# Nanobody substitutions at the surface of the YajD nuclease

The surface covered by the nanobody spanned two helical segments and neighbouring loop and strand residues of YajD, a putative HNH nuclease from Hymenobacter. All structures, and all verdicts on whether binding rose, fell or held, came from computation rather than measurement.

Target sequence: MPSLPKPVRRPWQPTPQKREYQQHAARSPEYGTARWQKARVAQLARQPCCAACTAVGRTTPATVADHIQPVRLGGDFWDPANHQSLCRPCHQRKSASERAQ

Starting nanobody: QVQLQESGGGLVQAGGSLRLSCAASGRTSSIWMMGWFRQAPGKEREFVAAIMWSNGVAYDADSVKGRFAISRDNAKNTVYLQMNSLKPEDTAVYYCAALRAPSNGFNWENWDYWGQGTQVTVSS

The predicted pose of the binder on its target:
């Protein structure tokens, strides 16, 4: 028996006229997909320690799969070569620096 | 693919300051991090400071924290190490290094590119 296509999500829609919506950089919708969750798990398994900490001789567990080049700045979302594992503090520092760009 | 040239080393009295420069040439768009390491006579090479090339986020070793500051100038493909409050224990050959990509391994001594080194001597 065929299943229906996943319903179009309507109970909440971003609308073009919302001032806060238009002023925020929208997060890429790919982050909410099963494909991304699989990619995140694979990245954290491939690099279980924070890459930035590792480069400087420290061992810190990673908890974030991060885009080396931000997608907003033209980085490829899906290419594993554009992924790295970071701990929360390193990711927060990188994100703060990239907001100034 | 990437060549690194250090400059700015020399002799300085304890408490003094010195600024090292490292100019990168070649395929510099492939650099993920640049950094400084040092090796004193009879000791192993050790990490000093590093900076992410794209965003300027900096890291430093505990032994130099608050005294040394790494910075970059992307237009000149150059990183700097500002060394203040120098101590005789900072005497070493300082090496610039570059790393192309985050690695899977715990192996900071195997950064991809290295300069020839510049001597820093801190007299008491």
């Amino acid at each position: 028996m065929p299943s229906l296509p996943k319903p179009v999500r309507r109970p909440w829609q971003p609308t073009p006229q919302k001032r806060e919506y238009q002023q925020h950089a929208a997060r890429s919708p790919e982050y909410g997909t099963a494909r991304w969750q699989k990619a995140r798990v694979a990245q954290l398994a491939r690099q279980p320690c924070c890459a930035a900490c590792t480069a400087v001789g420290r061992t810190t567990p990673a908890t974030v799969a991060d885009h080396i080049q931000p997608v907003r700045l033209g980085g490829d979302f899906w290419d594993p070569a554009n992924h790295q594992s970071l701990c929360r503090p390193c990711h927060q520092r990188k994100s703060a620096s990239e907001r100034a760009q | 693919q990437v060549q690194l040239q250090e400059s700015g080393g020399g002799l300085v009295q304890a408490g003094g300051s010195l600024r090292l420069s490292c100019a990168a040439s070649g395929r510099t768009s492939s650099i993920w991090m640049m950094g400084w390491f040092r090796q004193a006579p009879g000791k192993e090479r050790e990490f000093v400071a590093a900076i992410m090339w794209s965003n300027g986020v900096a890291y430093d070793a505990d032994s130099v924290k608050g005294r040394f500051a790494i910075s970059r100038d992307n237009a000149k493909n150059t990183v700097y190490l500002q060394m203040n409050s120098l101590k005789p224990e900072d005497t070493a050959v300082y090496y610039c290094a570059a790393l192309r990509a985050p690695s899977n391994g715990f192996n900071w001594e195997n950064w991809d590119y290295w300069g020839q080194g510049t001597q820093v001597t801190v007299s008491s």

Numbering runs sequentially along each chain and follows no antibody scheme. In the starting model, the binder's W32 (CDR1) lay against target A51 and A55 and hydrogen-bonded to Q84. CDR2 met target R93, S97 and Q101, with the binder's Y59 covering target A52, V56 and C90. CDR3 reached target Q47, A51, A55, G57, I68 and Q84. Each round made substitutions in the best binder so far, called the baseline.

## Round 1: S54N and N104D

With the starting design as the baseline, S54N and N104D lowered predicted affinity sharply. The backbone of the binder's S54 (CDR2) had hydrogen-bonded to target Q101, while N104 (CDR3) only grazed target R46 and Q47. The variant could not be placed reliably, so the effects of added bulk and negative charge remained unclear.

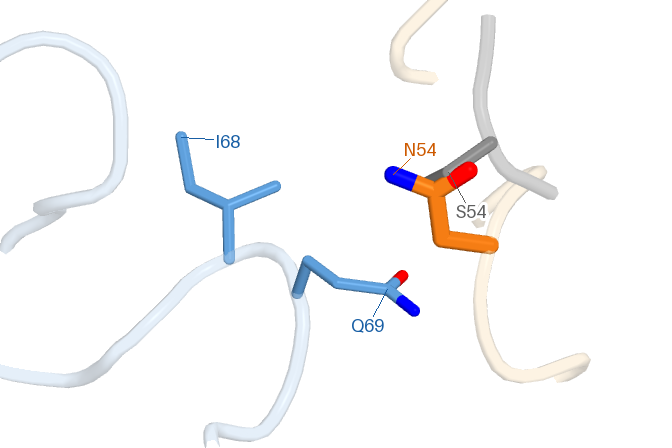
S54N near target I68 and Q69, with the old side chain gray, the new one orange and target residues blue. Each close-up shows one of several predicted models, with close polar atoms joined by dashes; the discussion ignores those that don't recur across predictions.

## Round 2: S54I and N107Y

The S54I/N107Y variant performed far worse than the baseline in predicted binding. Isoleucine put a branched hydrocarbon beside the backbone bond to target Q101, and tyrosine enlarged a CDR3 residue that had brushed target T54. Crowding was plausible at either site, but no dependable binding arrangement emerged.

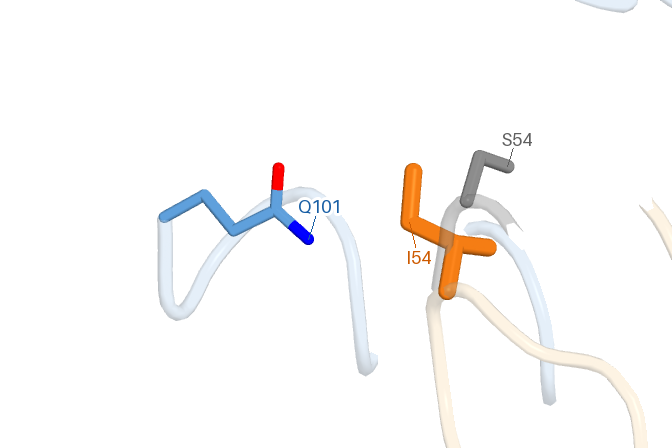
S54I beside target Q101.

## Round 3: Y59S and F106H

Benchmarked against the baseline, Y59S with F106H ranked far lower for predicted binding, and its placement was uncertain. Serine could hardly replace the ring covering target A52, V56 and C90. That loss seemed the likelier cause, since the binder's F106 (CDR3) had only skimmed target T54.

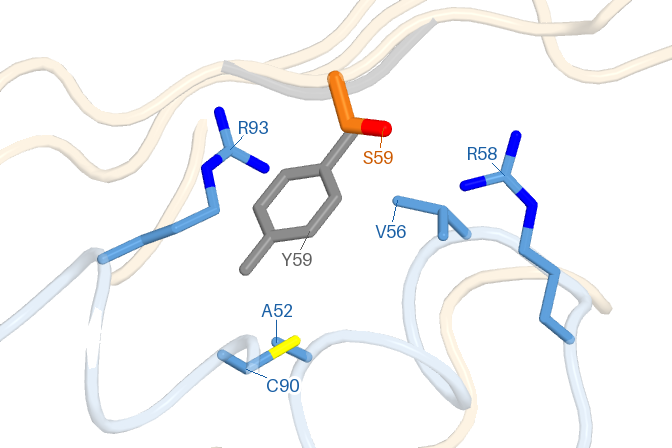
Y59S, laid onto the earlier pose, with target A52, V56 and C90.

## Round 4: F106T and N107H

Once F106T and N107H were introduced, the binder was predicted to be about as tight as before, and the baseline was kept. Threonine grazed target T54 as phenylalanine had, while histidine made no lasting contact. The backbone bond from the binder's S103 to target Q47 disappeared. Neither replaced side chain appeared essential in this design.

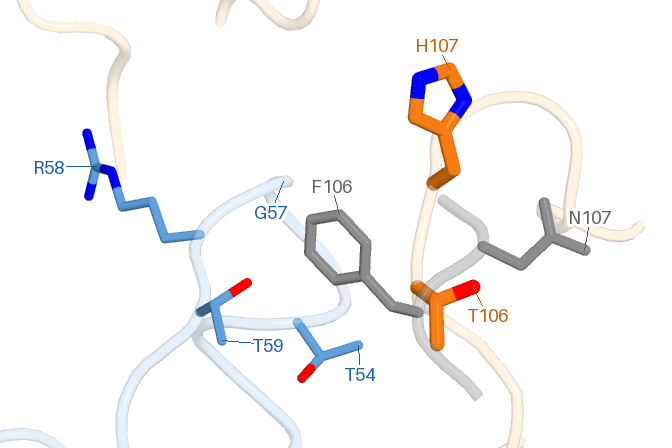
F106T and N107H near target T54, G57, R58 and T59.

## Round 5: F106I and W111L

When F106I and W111L were introduced, predicted binding declined steeply and the complex could not be modelled with confidence. The binder's W111 (CDR3) had rested on target A55 and hydrogen-bonded to its backbone, a bond that leucine's side chain cannot make. This was the more plausible cause, as position 106 had been marginal and had tolerated threonine.

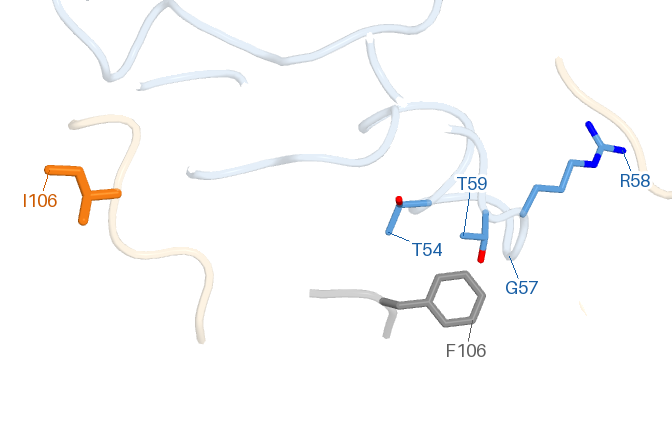
F106I, laid onto the earlier pose, near target T54, G57 and R58.

## Round 6: S54N and N55D

Relative to the baseline, S54N and N55D lowered predicted affinity. The binder's S54 and N55 had made backbone hydrogen bonds to target Q101 and S97, respectively, and N55 also leaned on S97. An aspartate near target E98 might have been repelled, but no trustworthy model was available to show this.

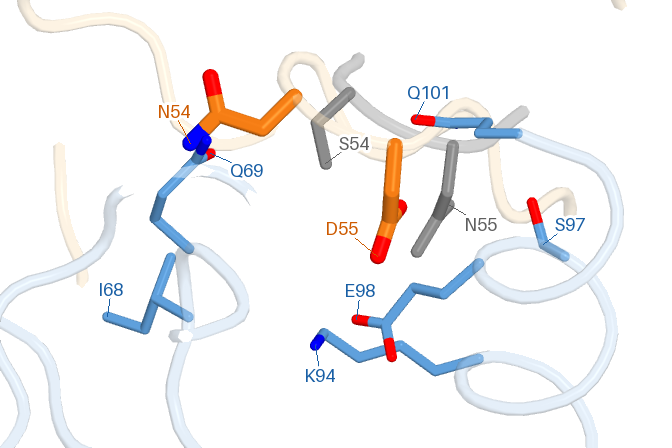
N55D and S54N with target K94, S97, E98 and Q101.

## Round 7: W32Y and N107G

The W32Y/N107G variant performed far better in predicted binding and became the baseline. Tyrosine gave up tryptophan's contacts with target A51 and A55, but kept the hydrogen bond to Q84 and settled against that residue. Glycine turned a glancing contact with target T54 into a backbone-to-backbone hydrogen bond, probably because its small size and flexibility let CDR3 approach closely.

The binder's N104 also engaged target Q47 and hydrogen-bonded to the R46 backbone. Contacts from binder Y59, S103 and W108 to target V56, Q47 and G57, respectively, were lost. The gain could not be divided between the two substitutions.

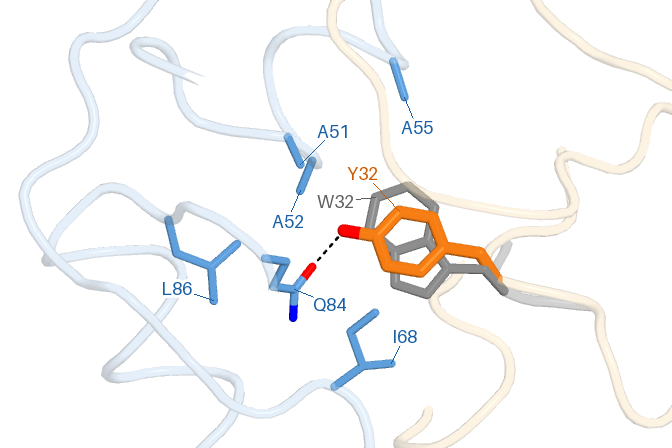
W32Y with target A51, A55, I68 and Q84.

## Round 8: F106Y and G107V

Benchmarked against the new baseline, F106Y with G107V ranked far lower for predicted binding. The binder's F106 had by now lain against target G57 and R58, whereas tyrosine merely brushed T54. Valine lost the backbone bond to target T54, suggesting that its branched side chain disfavored the close approach. Renewed contact between binder Y59 and target V56 did not compensate.

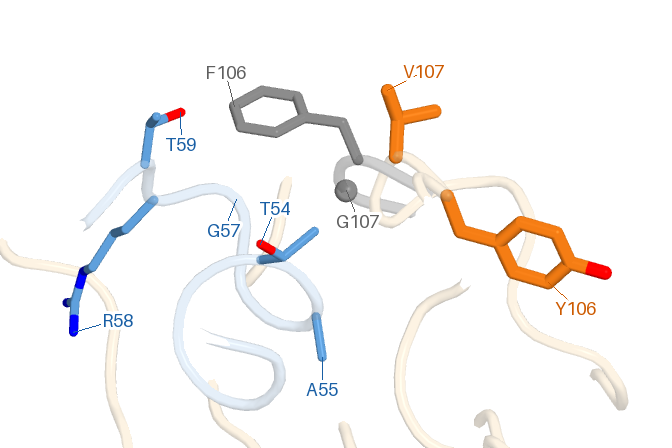
F106Y and G107V near target T54, G57 and R58.

## Round 9: P102G and G107Y

With P102G and G107Y in place, the binder was predicted to be much weaker, and its position was unresolved. Glycine removed the rigid CDR3 proline that had sat against target I68 and Q84. Tyrosine added bulk where the backbone had bonded to target T54. Either could have disturbed the loop.

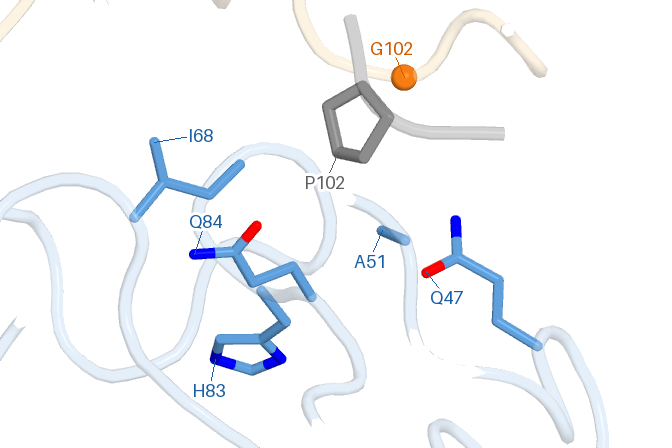
P102G, laid onto the earlier pose, with target I68 and Q84.

## Round 10: N104Y and G107L

When N104Y and G107L entered the baseline, predicted binding fell sharply and the binder shifted. Tyrosine still touched target Q47 but lacked asparagine's hydrogen bond to the R46 backbone. Leucine lost the bond to target T54, and the binder's F106 left target G57 and R58. Larger, more hydrophobic side chains apparently could not stand in for these backbone-directed bonds.

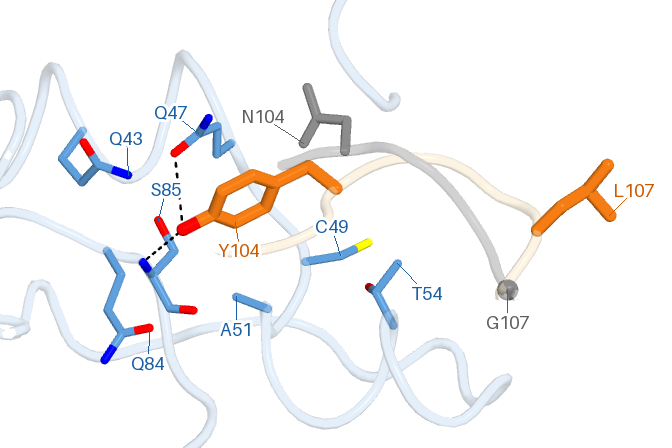
N104Y and G107L near target Q47, A51 and T54.

## Round 11: G105R and W111Y

G105R and W111Y raised predicted affinity over the baseline, and both were carried forward. Arginine only grazed target T54, much as glycine had grazed T54 and A55. Tyrosine, like tryptophan an aromatic hydrogen-bond donor, preserved both the contact with target A55 and the bond to its backbone.

The substituted residues' own contacts therefore did not explain the gain, which may have reflected closer seating elsewhere. Binder M33, Y59 and P102 gained contact with target A52, V56 and A51, respectively, although P102 left Q84.

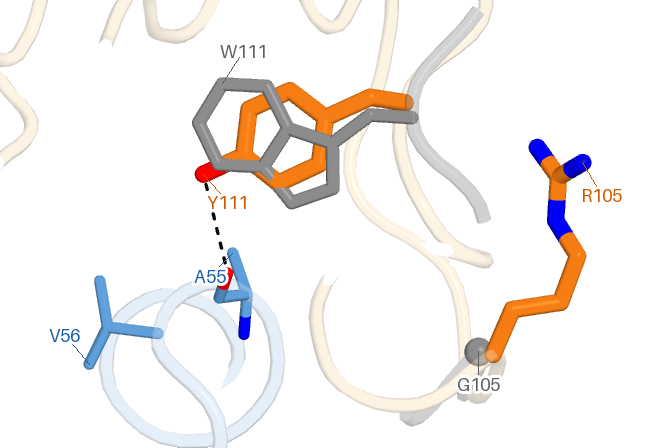
W111Y and G105R with target A55 and V56.

## Round 12: M33F and F106N

The M33F/F106N variant outperformed the baseline in predicted binding and replaced it. In CDR1, phenylalanine extended methionine's contact with target A52 to A55, a flat ring plausibly suiting these small nonpolar side chains. Asparagine kept the contact with target G57 and exchanged that with R58 for a hydrogen bond to T59.

The binder's S54 traded its bond to target Q101 for contact with I68 and a hydrogen bond to that residue's backbone. Binder Y32 took over from P102 at target A51, and binder N55 lay less closely against target S97. Neither substitution was tested alone.

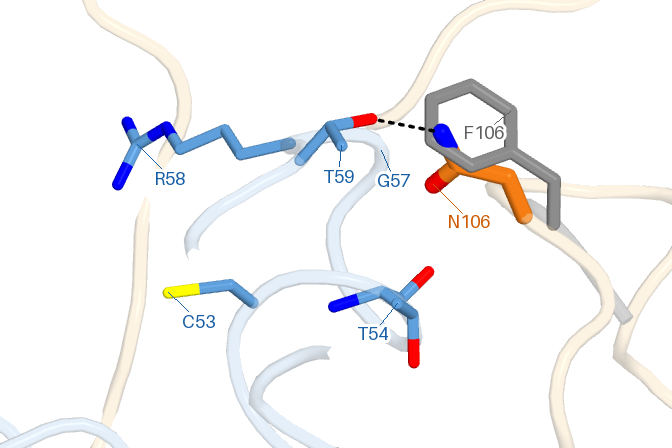
F106N with target G57, R58 and T59.

## Round 13: Y32W and A58T

Compared with this baseline, Y32W with A58T ranked far lower for predicted binding and yielded no credible arrangement. The binder's Y32 had fitted against target A51, I68 and Q84, hydrogen-bonding to Q84. Tryptophan had been accommodated in the starting design but may no longer have fitted beside the binder's F33. Alternatively, threonine may have disturbed the backbone bond from binder A58 (CDR2) to target R93.

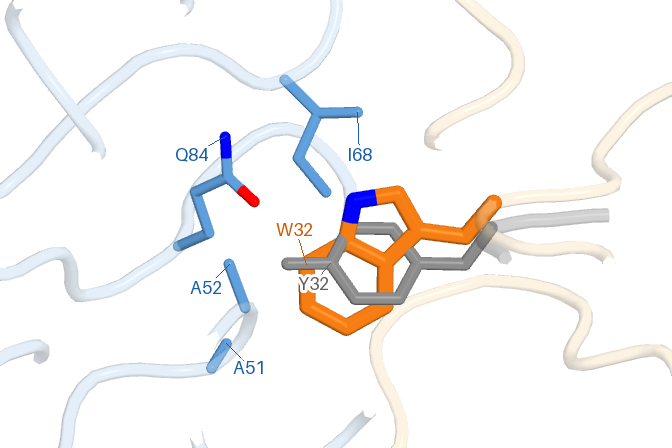
Y32W, laid onto the earlier pose, with target A51, I68 and Q84.

## Round 14: Y32A and S54E

Once Y32A and S54E were introduced, the binder was predicted to be far weaker and could not be positioned reliably. Alanine removed the ring and hydroxyl that had served target A51, I68 and Q84. Glutamate put a long, charged side chain where serine had nestled against target I68. Both were plausible liabilities.

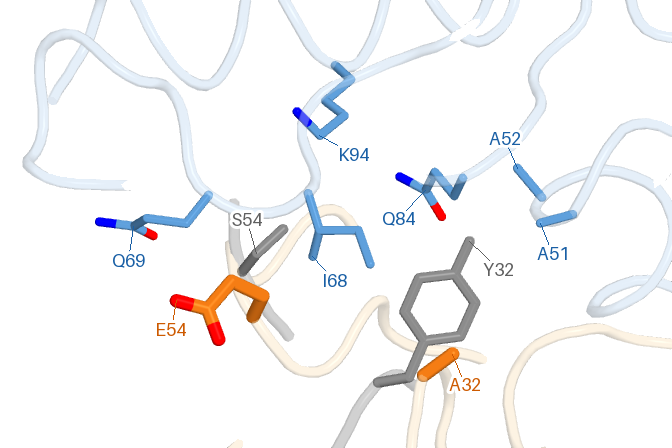
Y32A and S54E with target A51, I68, Q84 and K94.

## Round 15: N55R and R105F

When N55R and R105F were introduced, predicted binding dropped steeply, leaving no convincing model. The binder's N55 had bonded to target S97 through its backbone, and R105 had only skimmed target T54. These contacts did not explain the decline, although repulsion between the new arginine and target R93 or K94 was possible.

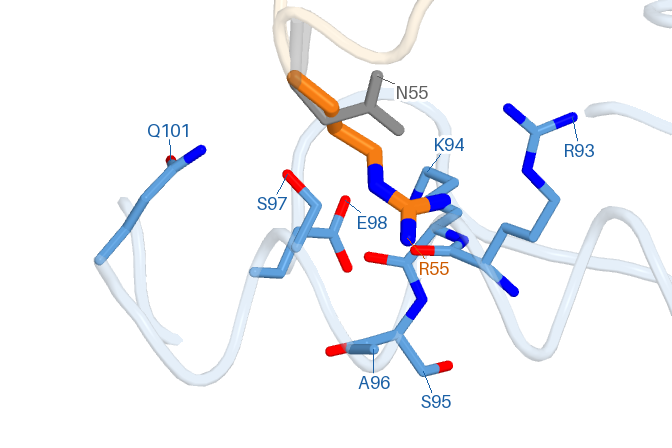
N55R, laid onto the earlier pose, near target R93, K94, S97 and E98.

## Round 16: G107Y and N110D

Measured against the baseline only in the model, G107Y and N110D greatly lowered predicted affinity, and the binder adopted a different orientation. Tyrosine lost the backbone bond to target T54 and just reached T59. Aspartate brushed target G57, whereas the binder's N110 (CDR3) had brushed T54 and A55. The result again suggested little room at binder position 107.

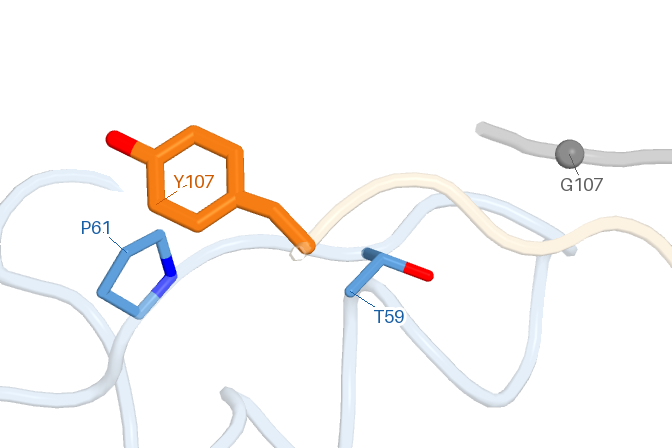
G107Y with target T59 and P61, the old binder laid onto the new pose.

## The final design and the target's preferences

The best design came from round 12 and carried W32Y, M33F, G105R, F106N, N107G and W111Y. Its interface was modelled with confidence, and its predicted binding was far better than that of the starting nanobody.

Final nanobody: QVQLQESGGGLVQAGGSLRLSCAASGRTSSIYFMGWFRQAPGKEREFVAAIMWSNGVAYDADSVKGRFAISRDNAKNTVYLQMNSLKPEDTAVYYCAALRAPSNRNGWENYDYWGQGTQVTVSS

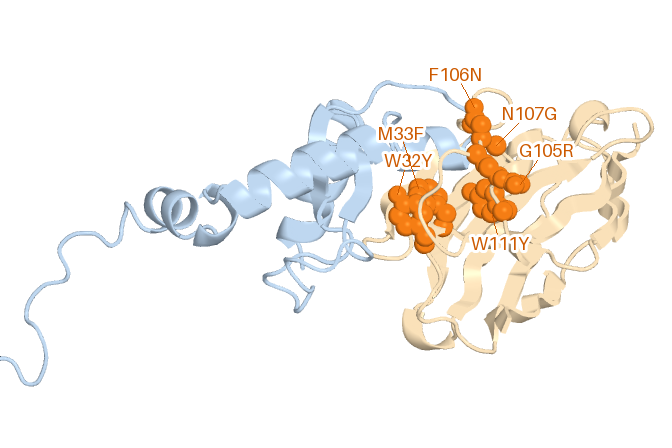
The final complex, with the target pale blue, the binder pale orange and side chains that differ from the start as orange spheres.

The predictions favored aromatic cover for the target's A51, A52, A55 and V56, supplied by binder Y32, F33, Y59 and Y111 together with framework F47. At binder positions 32 and 111, they favored rings that could also donate a hydrogen bond, to target Q84 and the A55 backbone respectively.

In CDR3, they favored glycine at 107 for the backbone bond to target T54, asparagines at 104 and 106 for bonds to target R46 and T59, and proline at 102 against target I68. In CDR2, they favored a small serine at 54 beside target I68, with N55 and A58 retained for backbone bonds to target S97 and R93.

Because substitutions always came in pairs, these preferences remained inferences. The predictions argued against removing the rings at binder positions 32, 59 or 111, enlarging 54, charging 55, and above all replacing G107 with a bulky side chain.